# Reshaping a nanobody against a lipocalin-like protein

The target was a lipocalin-like domain-containing protein from a Deltaproteobacteria bacterium.

Target sequence: MRTLALVLLVGCGGGGTSGEPIMGTVSLTYGDSKPKMVVGAAVQNKNVVGEMLVQIGSDNVDCESYLDVFLDFDVPSGTFVYFRAPKLAGTANGAVSVMKSSSNSVSINEGTGSFTIDTIEPRVTGTITFATVDEDVGNILVAGTFDVKRCF

Starting nanobody sequence: QVQLVESGGGLVQTGDSLRLSCAASGRTFSITYMGWFRQAPGKERELVAAIIWDIDSPYYADFAKGRFTISRDNAKNMLYLRMSSLKPEDTAVYYCAALLRKRTPGKFKLKIYWGQGTQVTVSS

Backbone model:
């Protein structure tokens, strides 16, 4: 009983969410919904040695996650924000992607956003601003600070 | 929003033919790509055949060429896959897929919809 209660309390506190916890204020507005951005990780960009992929989501983001894929329907469920950035401090405009993945659909909206990398050690921290409009979803807005686990 | 429902799967014997159907409902997808994918146990999903809307020309995976025929009926919102000369290695769950891809300067949008799949089992 006490062991099950402890497991449930830990599980309830973050139980429906899998992945690396984030810090910061980053928020996502996805049309009429506001999925909580609660997990995230920065991983090695598979194509560019000096770059990382910063990934933030409502669920299912850890050091094994690689959301920058194309035509792959095995993407874990959740709503995600991701972008590529140099592995160093700096401010840039660049491609930002917002993905929603469910059991029978994946939707990706990408456009130019603005982001700053403040640190890459011991965690990857910074700020992001991105906005776009999807004809089916409506407004997609990303804003705030991120602080994610470094996985490289 | 698009919903896709596959049908026509079943248990058949080596050498048999089978026709899969995919009923599409919701928004119109006259400008999308549509296709069939399959996933065998323990394997990655793979493309079987696709129709590119603007060209009205099918593409086939090498294993499907000469044996499978993809077609669509725009009036009925149907996509079909006729499979002939079936082999045990064709055993898989077959998925209908619809893709909406749009690129404009500085913006990219992709939507992929999948059906629940239909099982095809080919016995020796």
């Amino acid at each position: 009983m006490r062991t099950l209660a402890l497991v449930l309390l830990v599980g309830c506190g973050g139980g429906g969410t899998s992945g690396e916890p984030i810090m910061g204020t980053v928020s996502l507005t996805y049309g009429d919904s506001k999925p909580k951005m609660v997990v995230g990780a920065a991983v090695q960009n598979k194509n560019v040695v000096g770059e990382m992929l910063v990934q933030i989501g409502s669920d299912n983001v850890d050091c094994e996650s690689y959301l920058d894929v194309f035509l792959d329907f095995d993407v874990p469920s959740g709503t995600f924000v991701y972008f590529r950035a140099p592995k160093l401090a700096g401010t840039a405009n660049g491609a930002v992607s917002v993905m929603k993945s469910s059991s029978n659909s994946v939707s990706i909206n990408e456009g130019t956003g603005s982001f700053t990398i403040d640190t890459i050690e011991p965690r990857v921290t910074g700020t992001i601003t991105f906005a776009t409009v999807d004809e089916d979803v409506g407004n997609i807005l990303v804003a705030g600070t991120f602080d994610v686990k470094r996985c490289f | 929003q698009v919903q896709l429902v596959e049908s026509g799967g079943g248990l058949v014997q080596t050498g048999d033919s089978l026709r899969l159907s995919c009923a599409a409902s919701g928004r119109t997808f006259s400008i999308t790509y549509m296709g069939w994918f399959r996933q065998a146990p323990g394997k990655e999903r793979e493309l079987v055949a696709a129709i590119i809307w603007d060209i009205d020309s099918p593409y086939y995976a090498d294993f499907a060429k000469g044996r499978f025929t993809i077609s669509r009926d725009n009036a009925k919102n149907m996509l079909y896959l006729r499979m002939s000369s079936l082999k045990p290695e064709d055993t898989a769950v077959y998925y209908c897929a619809a893709l909406l891809r749009k690129r404009t300067p500085g913006k990219f949008k992709l939507k992929i919809y999948w059906g629940q799949g239909t099982q095809v089992t080919v016995s020796s």

The site comprised a target strand from S105 to T112, a largely hydrophobic loop from V69 to D74, and an acidic stretch from D134 to D136. The nanobody's CDR3 paired with the strand through backbone hydrogen bonds.

All structures and effects on binding described here were computed predictions, not measurements. Each trial modified the parent sequence, meaning the best design so far. Numbering is sequential along each chain, and residues belong to the nanobody unless assigned to the target.

## Trial 1: R27→K/Y113→M

In CDR1, R27 formed a salt bridge with target D136, while Y113 in CDR3 rested against target S105. The modelled interface deteriorated. The nanobody shifted, K27 lost the bridge despite keeping the charge, and M113 only grazed the target. Either loss could have been responsible.

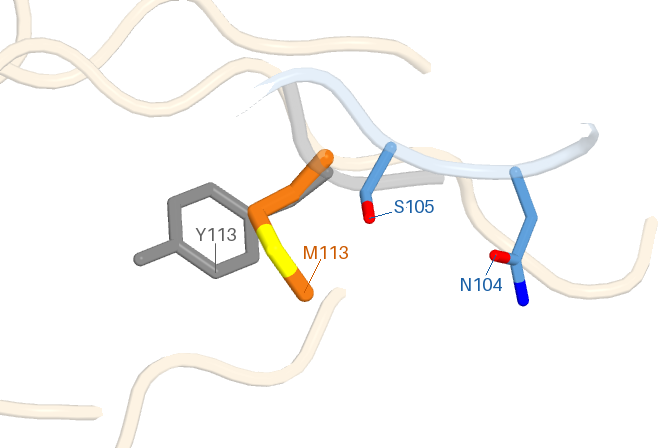
Y113→M near target N104 and S105, with the old side chain gray, the new one orange and target residues blue. Throughout, dashed lines are the polar contacts of just the one model drawn; a bond that most other predictions lack is treated as absent in the text.

## Trial 2: K107→S/Y113→V

K107 in CDR3 hydrogen-bonded to the backbone of target V133, and Y113 contacted target S105. Overall, the modelled interface held about level, and the parent sequence was retained. Both contacts disappeared in a shifted pose, as did some made by K111 and W114. New packing between Y33 and target F73 may have compensated.

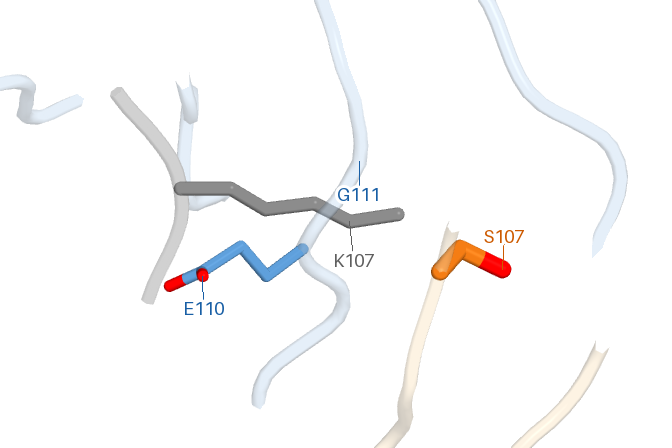
K107→S beside target E110 and G111.

## Trial 3: I112→L

I112 in CDR3 paired its backbone with target V106. With leucine there, the modelled interface deteriorated. The complex could not be placed reliably, so contacts did not explain the cost of this conservative replacement.

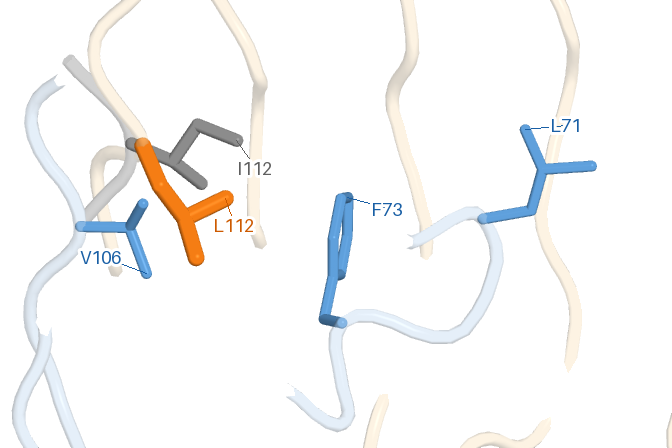
I112→L with target L71, F73 and V106.

## Trial 4: I112→R

The same backbone partner of target V106 became arginine. The modelled interface deteriorated sharply, leaving no dependable pose. A charge was probably unwelcome beside the target's hydrophobic L71 and F73.

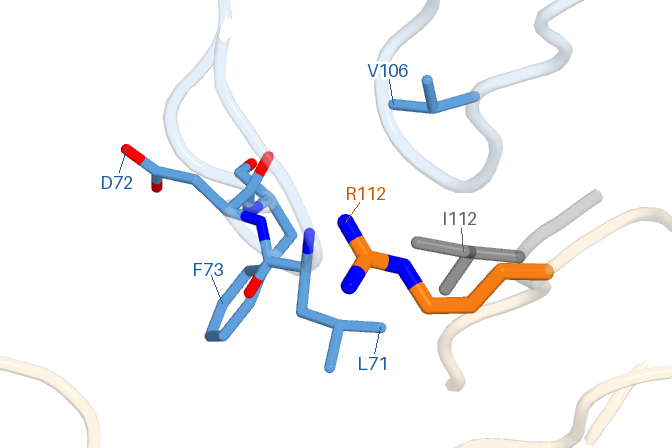
I112→R overlaid on the parent pose, near target L71, F73 and V106.

## Trial 5: G106→N/L110→V/Y113→Q

Within CDR3, G106 skimmed target E110 to T112, L110 paired with and packed against target I108, and Y113 met target S105. A large deterioration of the modelled interface followed. The pose was uncertain, and no single replacement could be blamed.

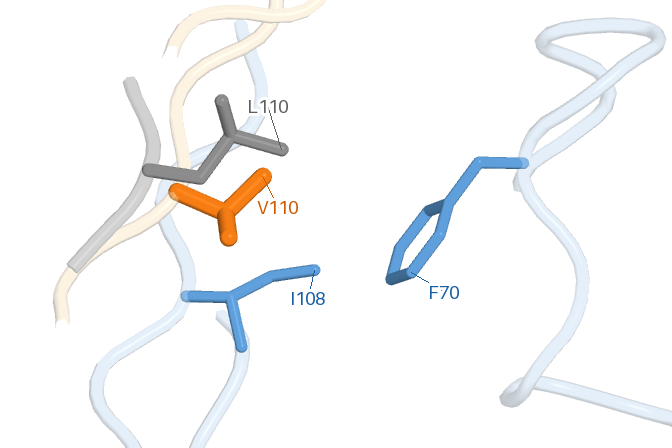
L110→V near target F70 and I108.

## Trial 6: L99→R

L99, early in CDR3, lightly brushed target L71. The replacement made the modelled interface deteriorate. No reliable arrangement emerged, but arginine may have suited the hydrophobic loop less well than leucine.

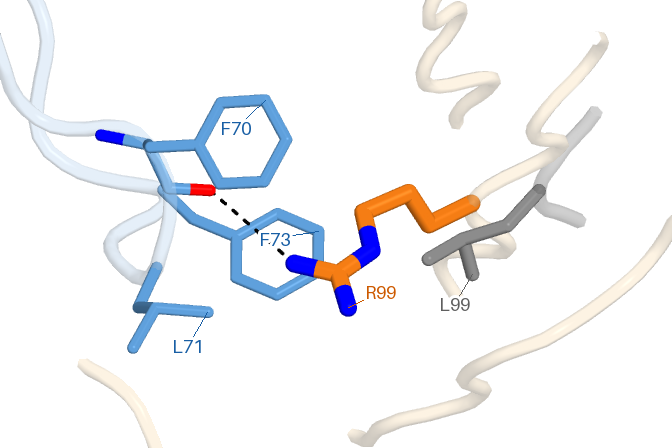
L99→R facing target F70, L71 and F73.

## Trial 7: L110→N

L110 engaged target I108 through both backbone and side chain. The modelled interface deteriorated severely, and the nanobody's placement became uncertain. Short, polar asparagine probably could not cover the target's nonpolar surface as leucine had.

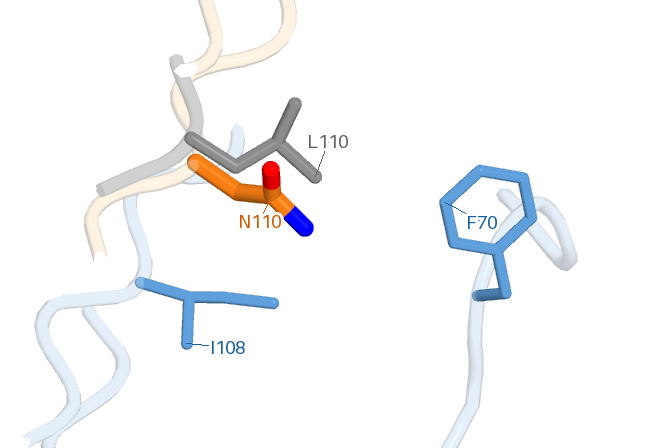
L110→N beside target F70 and I108.

## Trial 8: R101→F/I112→L

R101 in CDR3 lay against target F70, and I112 paired with target V106. The modelled interface improved, and both replacements entered the parent sequence.

L112 kept the backbone bond and packed against target L71 and F73. F101 found no lasting contact, while K109 lost its packing against target D134 and its bridge to target D136. Since I112→L alone had been unfavorable, either R101→F supplied the gain or the two worked together.

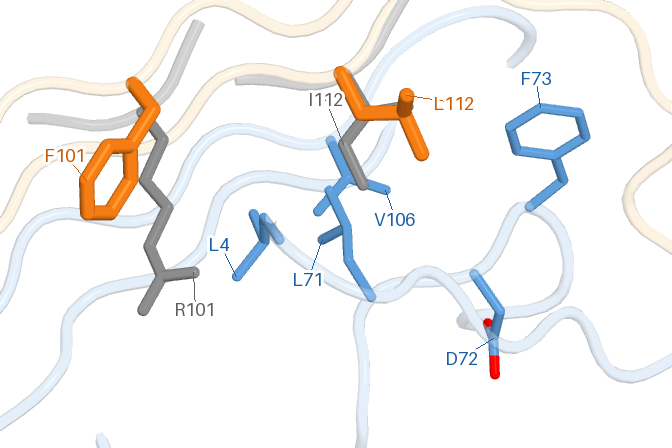
R101→F/I112→L with target L71, F73 and V106.

## Trial 9: K111→T

K111 in CDR3 leaned on target S107 and formed salt bridges with target D134 and D136. Threonine improved the modelled interface and was carried forward.

T111 kept the packing and added a hydrogen bond to target S107. Meanwhile, K109 regained the contacts lost in trial 8 but released target E135. A β-branched residue may have suited the paired strand, leaving K109 to serve the aspartates.

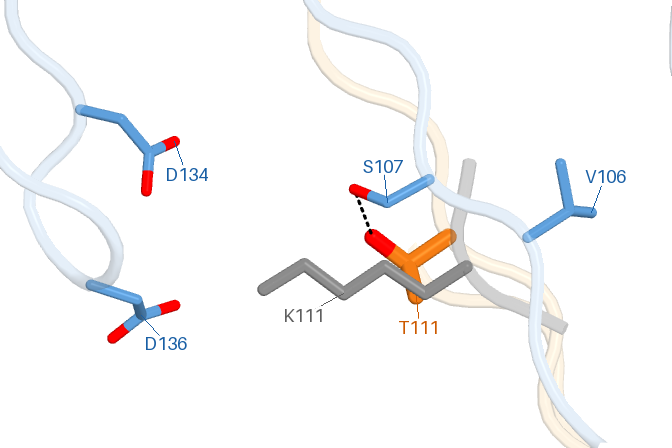
K111→T among target S107, D134 and D136.

## Trial 10: R27→H/L99→K/L112→A

R27 bridged to target D136, L99 contacted target L71, and L112 engaged target F73 and V106. Here the modelled interface deteriorated greatly.

The pose moved and H27 lost the bridge, although K99 hydrogen-bonded to the backbone of target F70 and D72. A112 paired with target N104 instead of V106, suggesting that the strands had slipped out of register.

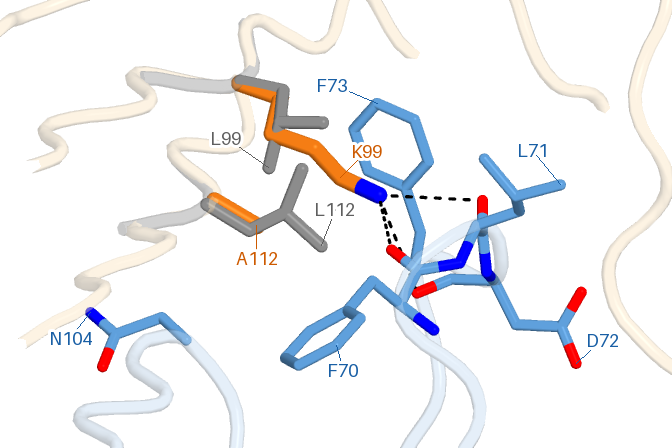
L99→K/L112→A near target F70, D72, F73 and N104.

## Trial 11: F108→R/L110→R/T111→R

In CDR3, F108 paired with and lay against target E110, L110 contacted target F70 and I108, and T111 bonded to target S107. The modelled interface was rated about the same, so the parent sequence stayed.

R108 and R111 formed salt bridges with target E110 and D134, respectively, and R110 reached the backbone of target F70. Losing threonine's hydrogen bond may have offset these gains.

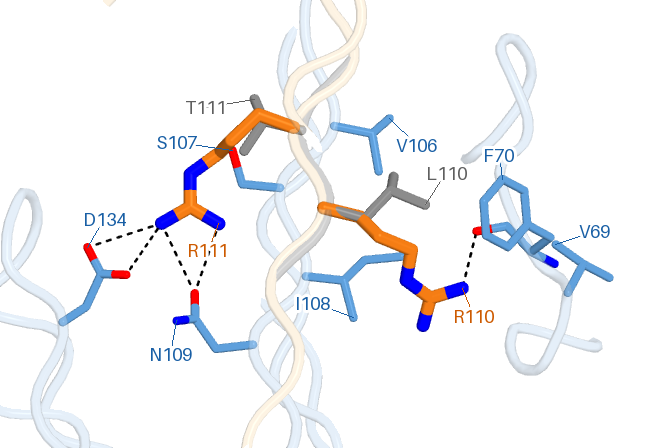
L110→R/T111→R with target F70, S107, I108 and D134.

## Trial 12: F108→M/Y113→K

F108 sat against target E110, and Y113 against target S105. This pair caused the modelled interface to deteriorate. M108 preserved its predecessor's contacts, but the pose shifted, K113 hardly reached the target, and T111 lost its packing. That pattern pointed toward the missing tyrosine without isolating it.

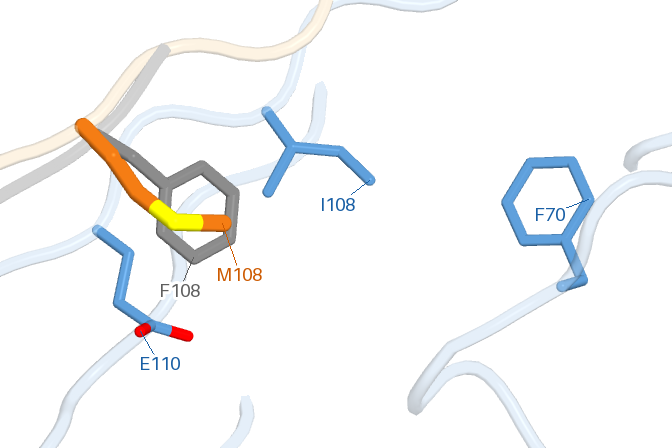
F108→M near target F70, I108 and E110.

## Trial 13: F108→A/K109→Y/L112→Y

F108 contacted target E110, K109 bridged to target D134 and D136, and L112 packed against target F73. The modelled interface deteriorated steeply, with no trustworthy pose. Lost packing, lost charge and crowding were all possible causes.

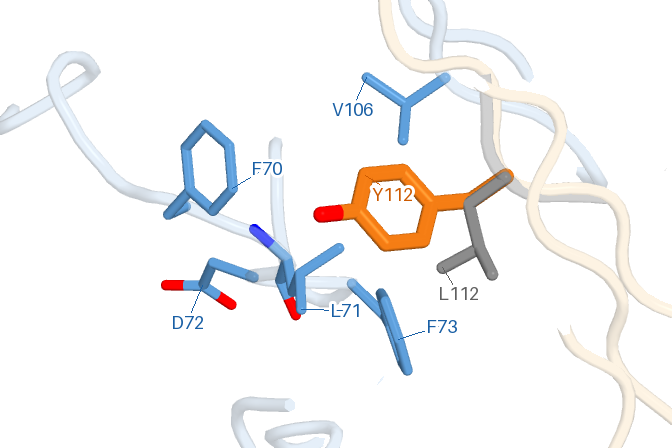
L112→Y overlaid on the parent pose, beside target L71, F73 and V106.

## Trial 14: S30→P

S30 in CDR1 had no persistent target contact. The modelled interface was essentially unchanged, and the replacement was not kept. Proline also stayed clear of the target, which probably explained the tolerance.

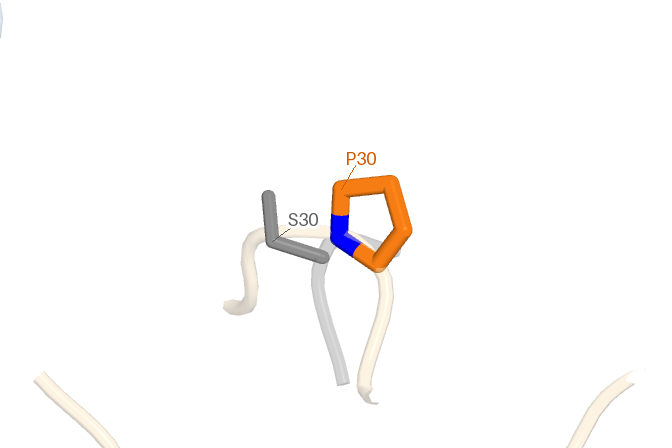
S30→P, with no target residue close enough to draw.

## Trial 15: R27→I/G106→N/F108→L

R27 bridged to target D136, G106 grazed the end of the target strand, and F108 covered target E110. The result was a far poorer modelled interface.

In the shifted pose, I27 lost the bridge, L108 kept only its backbone bond, and framework E44 approached the like-charged target D74. Any of these changes, or the loss of glycine's flexibility, could have contributed.

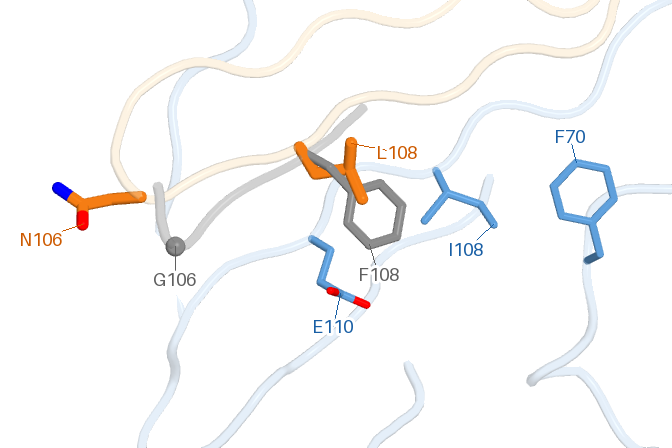
G106→N/F108→L with target F70, I108 and E110.

## Trial 16: F101→L/F108→R/L110→R

F101 lacked a stable contact, F108 met target E110, and L110 touched target F70 and I108. With these replacements the modelled interface improved, and all three joined the parent sequence.

Backbone pairing persisted, and R108 formed a salt bridge with target E110. R110 packed against target F70 and I108 while hydrogen-bonding to the backbone of target V69 and F70. L101 only brushed target F70, which L99 now packed against.

Arginine's long stem apparently stood in for leucine at position 110 while its tip added polar bonds. Trial 11 had included both arginines, so the different outcome lay in keeping T111, introducing L101, or both.

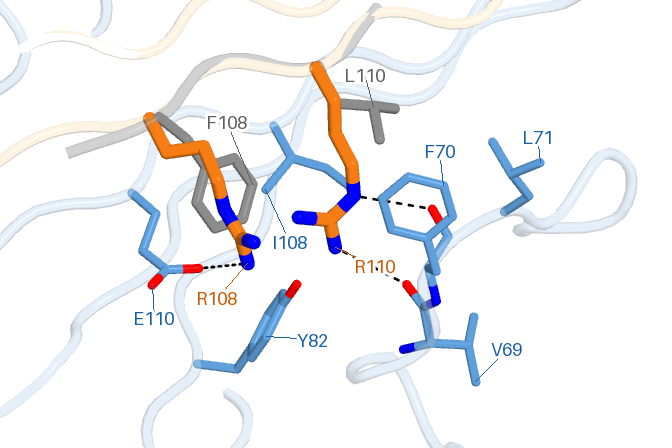
F108→R/L110→R among target V69, F70, I108 and E110.

## Trial 17: R27→Y/L99→P

R27 bridged to target D136, and L99 lay against target F70 and L71. The modelled interface deteriorated substantially.

Y27 lost the bridge and P99 scarcely reached target L71. R110 gained a bridge to target E110 but lost its bond to target V69. Proline may also have strained CDR3, though the replacements were not separated.

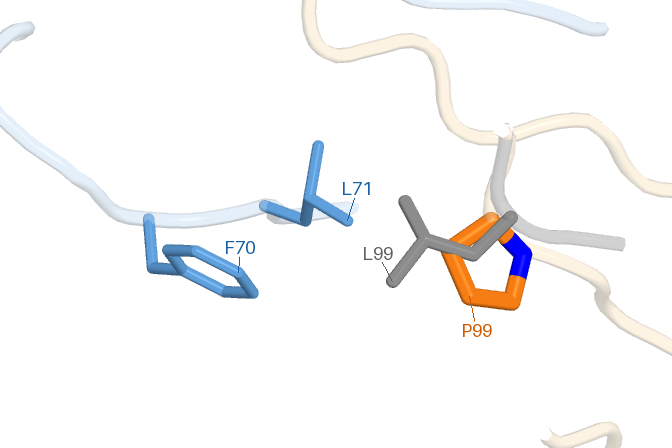
L99→P beside target F70 and L71.

## The resulting design

The best design came from trial 16 and carried R101→L/F108→R/L110→R/K111→T/I112→L relative to the start. Its modelled interface was far better than the original and was predicted with confidence.

Final sequence: QVQLVESGGGLVQTGDSLRLSCAASGRTFSITYMGWFRQAPGKERELVAAIIWDIDSPYYADFAKGRFTISRDNAKNMLYLRMSSLKPEDTAVYYCAALLLKRTPGKRKRTLYWGQGTQVTVSS

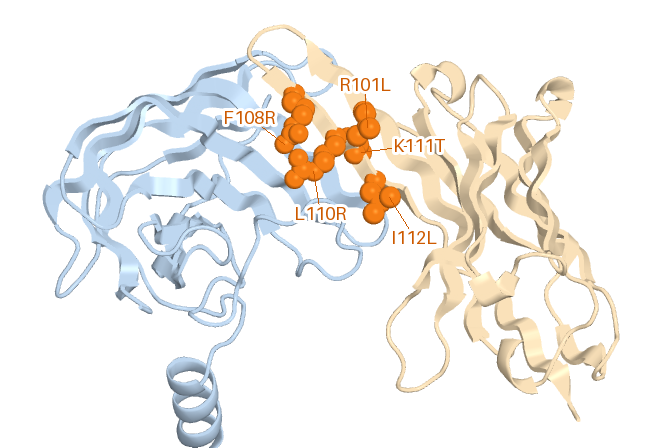
The final complex, with the target pale blue, the nanobody pale orange and side chains that differ from the start as orange spheres.

## What this target wants from a binder

The predictions favored a paired strand, with the backbones of nanobody positions 108, 110, 112 and 114 bonded to target E110, I108, V106 and N104, respectively. The preferred combination placed arginine at 108 opposite the target's glutamate, a long side chain able to pack and donate hydrogen bonds at 110, and threonine at 111.

Against the target's hydrophobic loop, the models favored nonpolar L99, L112 and W114, with L112 succeeding only alongside a replacement at 101. Toward the acidic stretch, they favored positive R27, K102 and K109. R27 and Y113 appeared worth preserving, although neither was replaced alone.

The predictions argued against arginine at 99 or 112 and asparagine at 110. Less certainly, combined replacements cautioned against proline at 99, asparagine at 106, and much smaller or larger side chains at 112.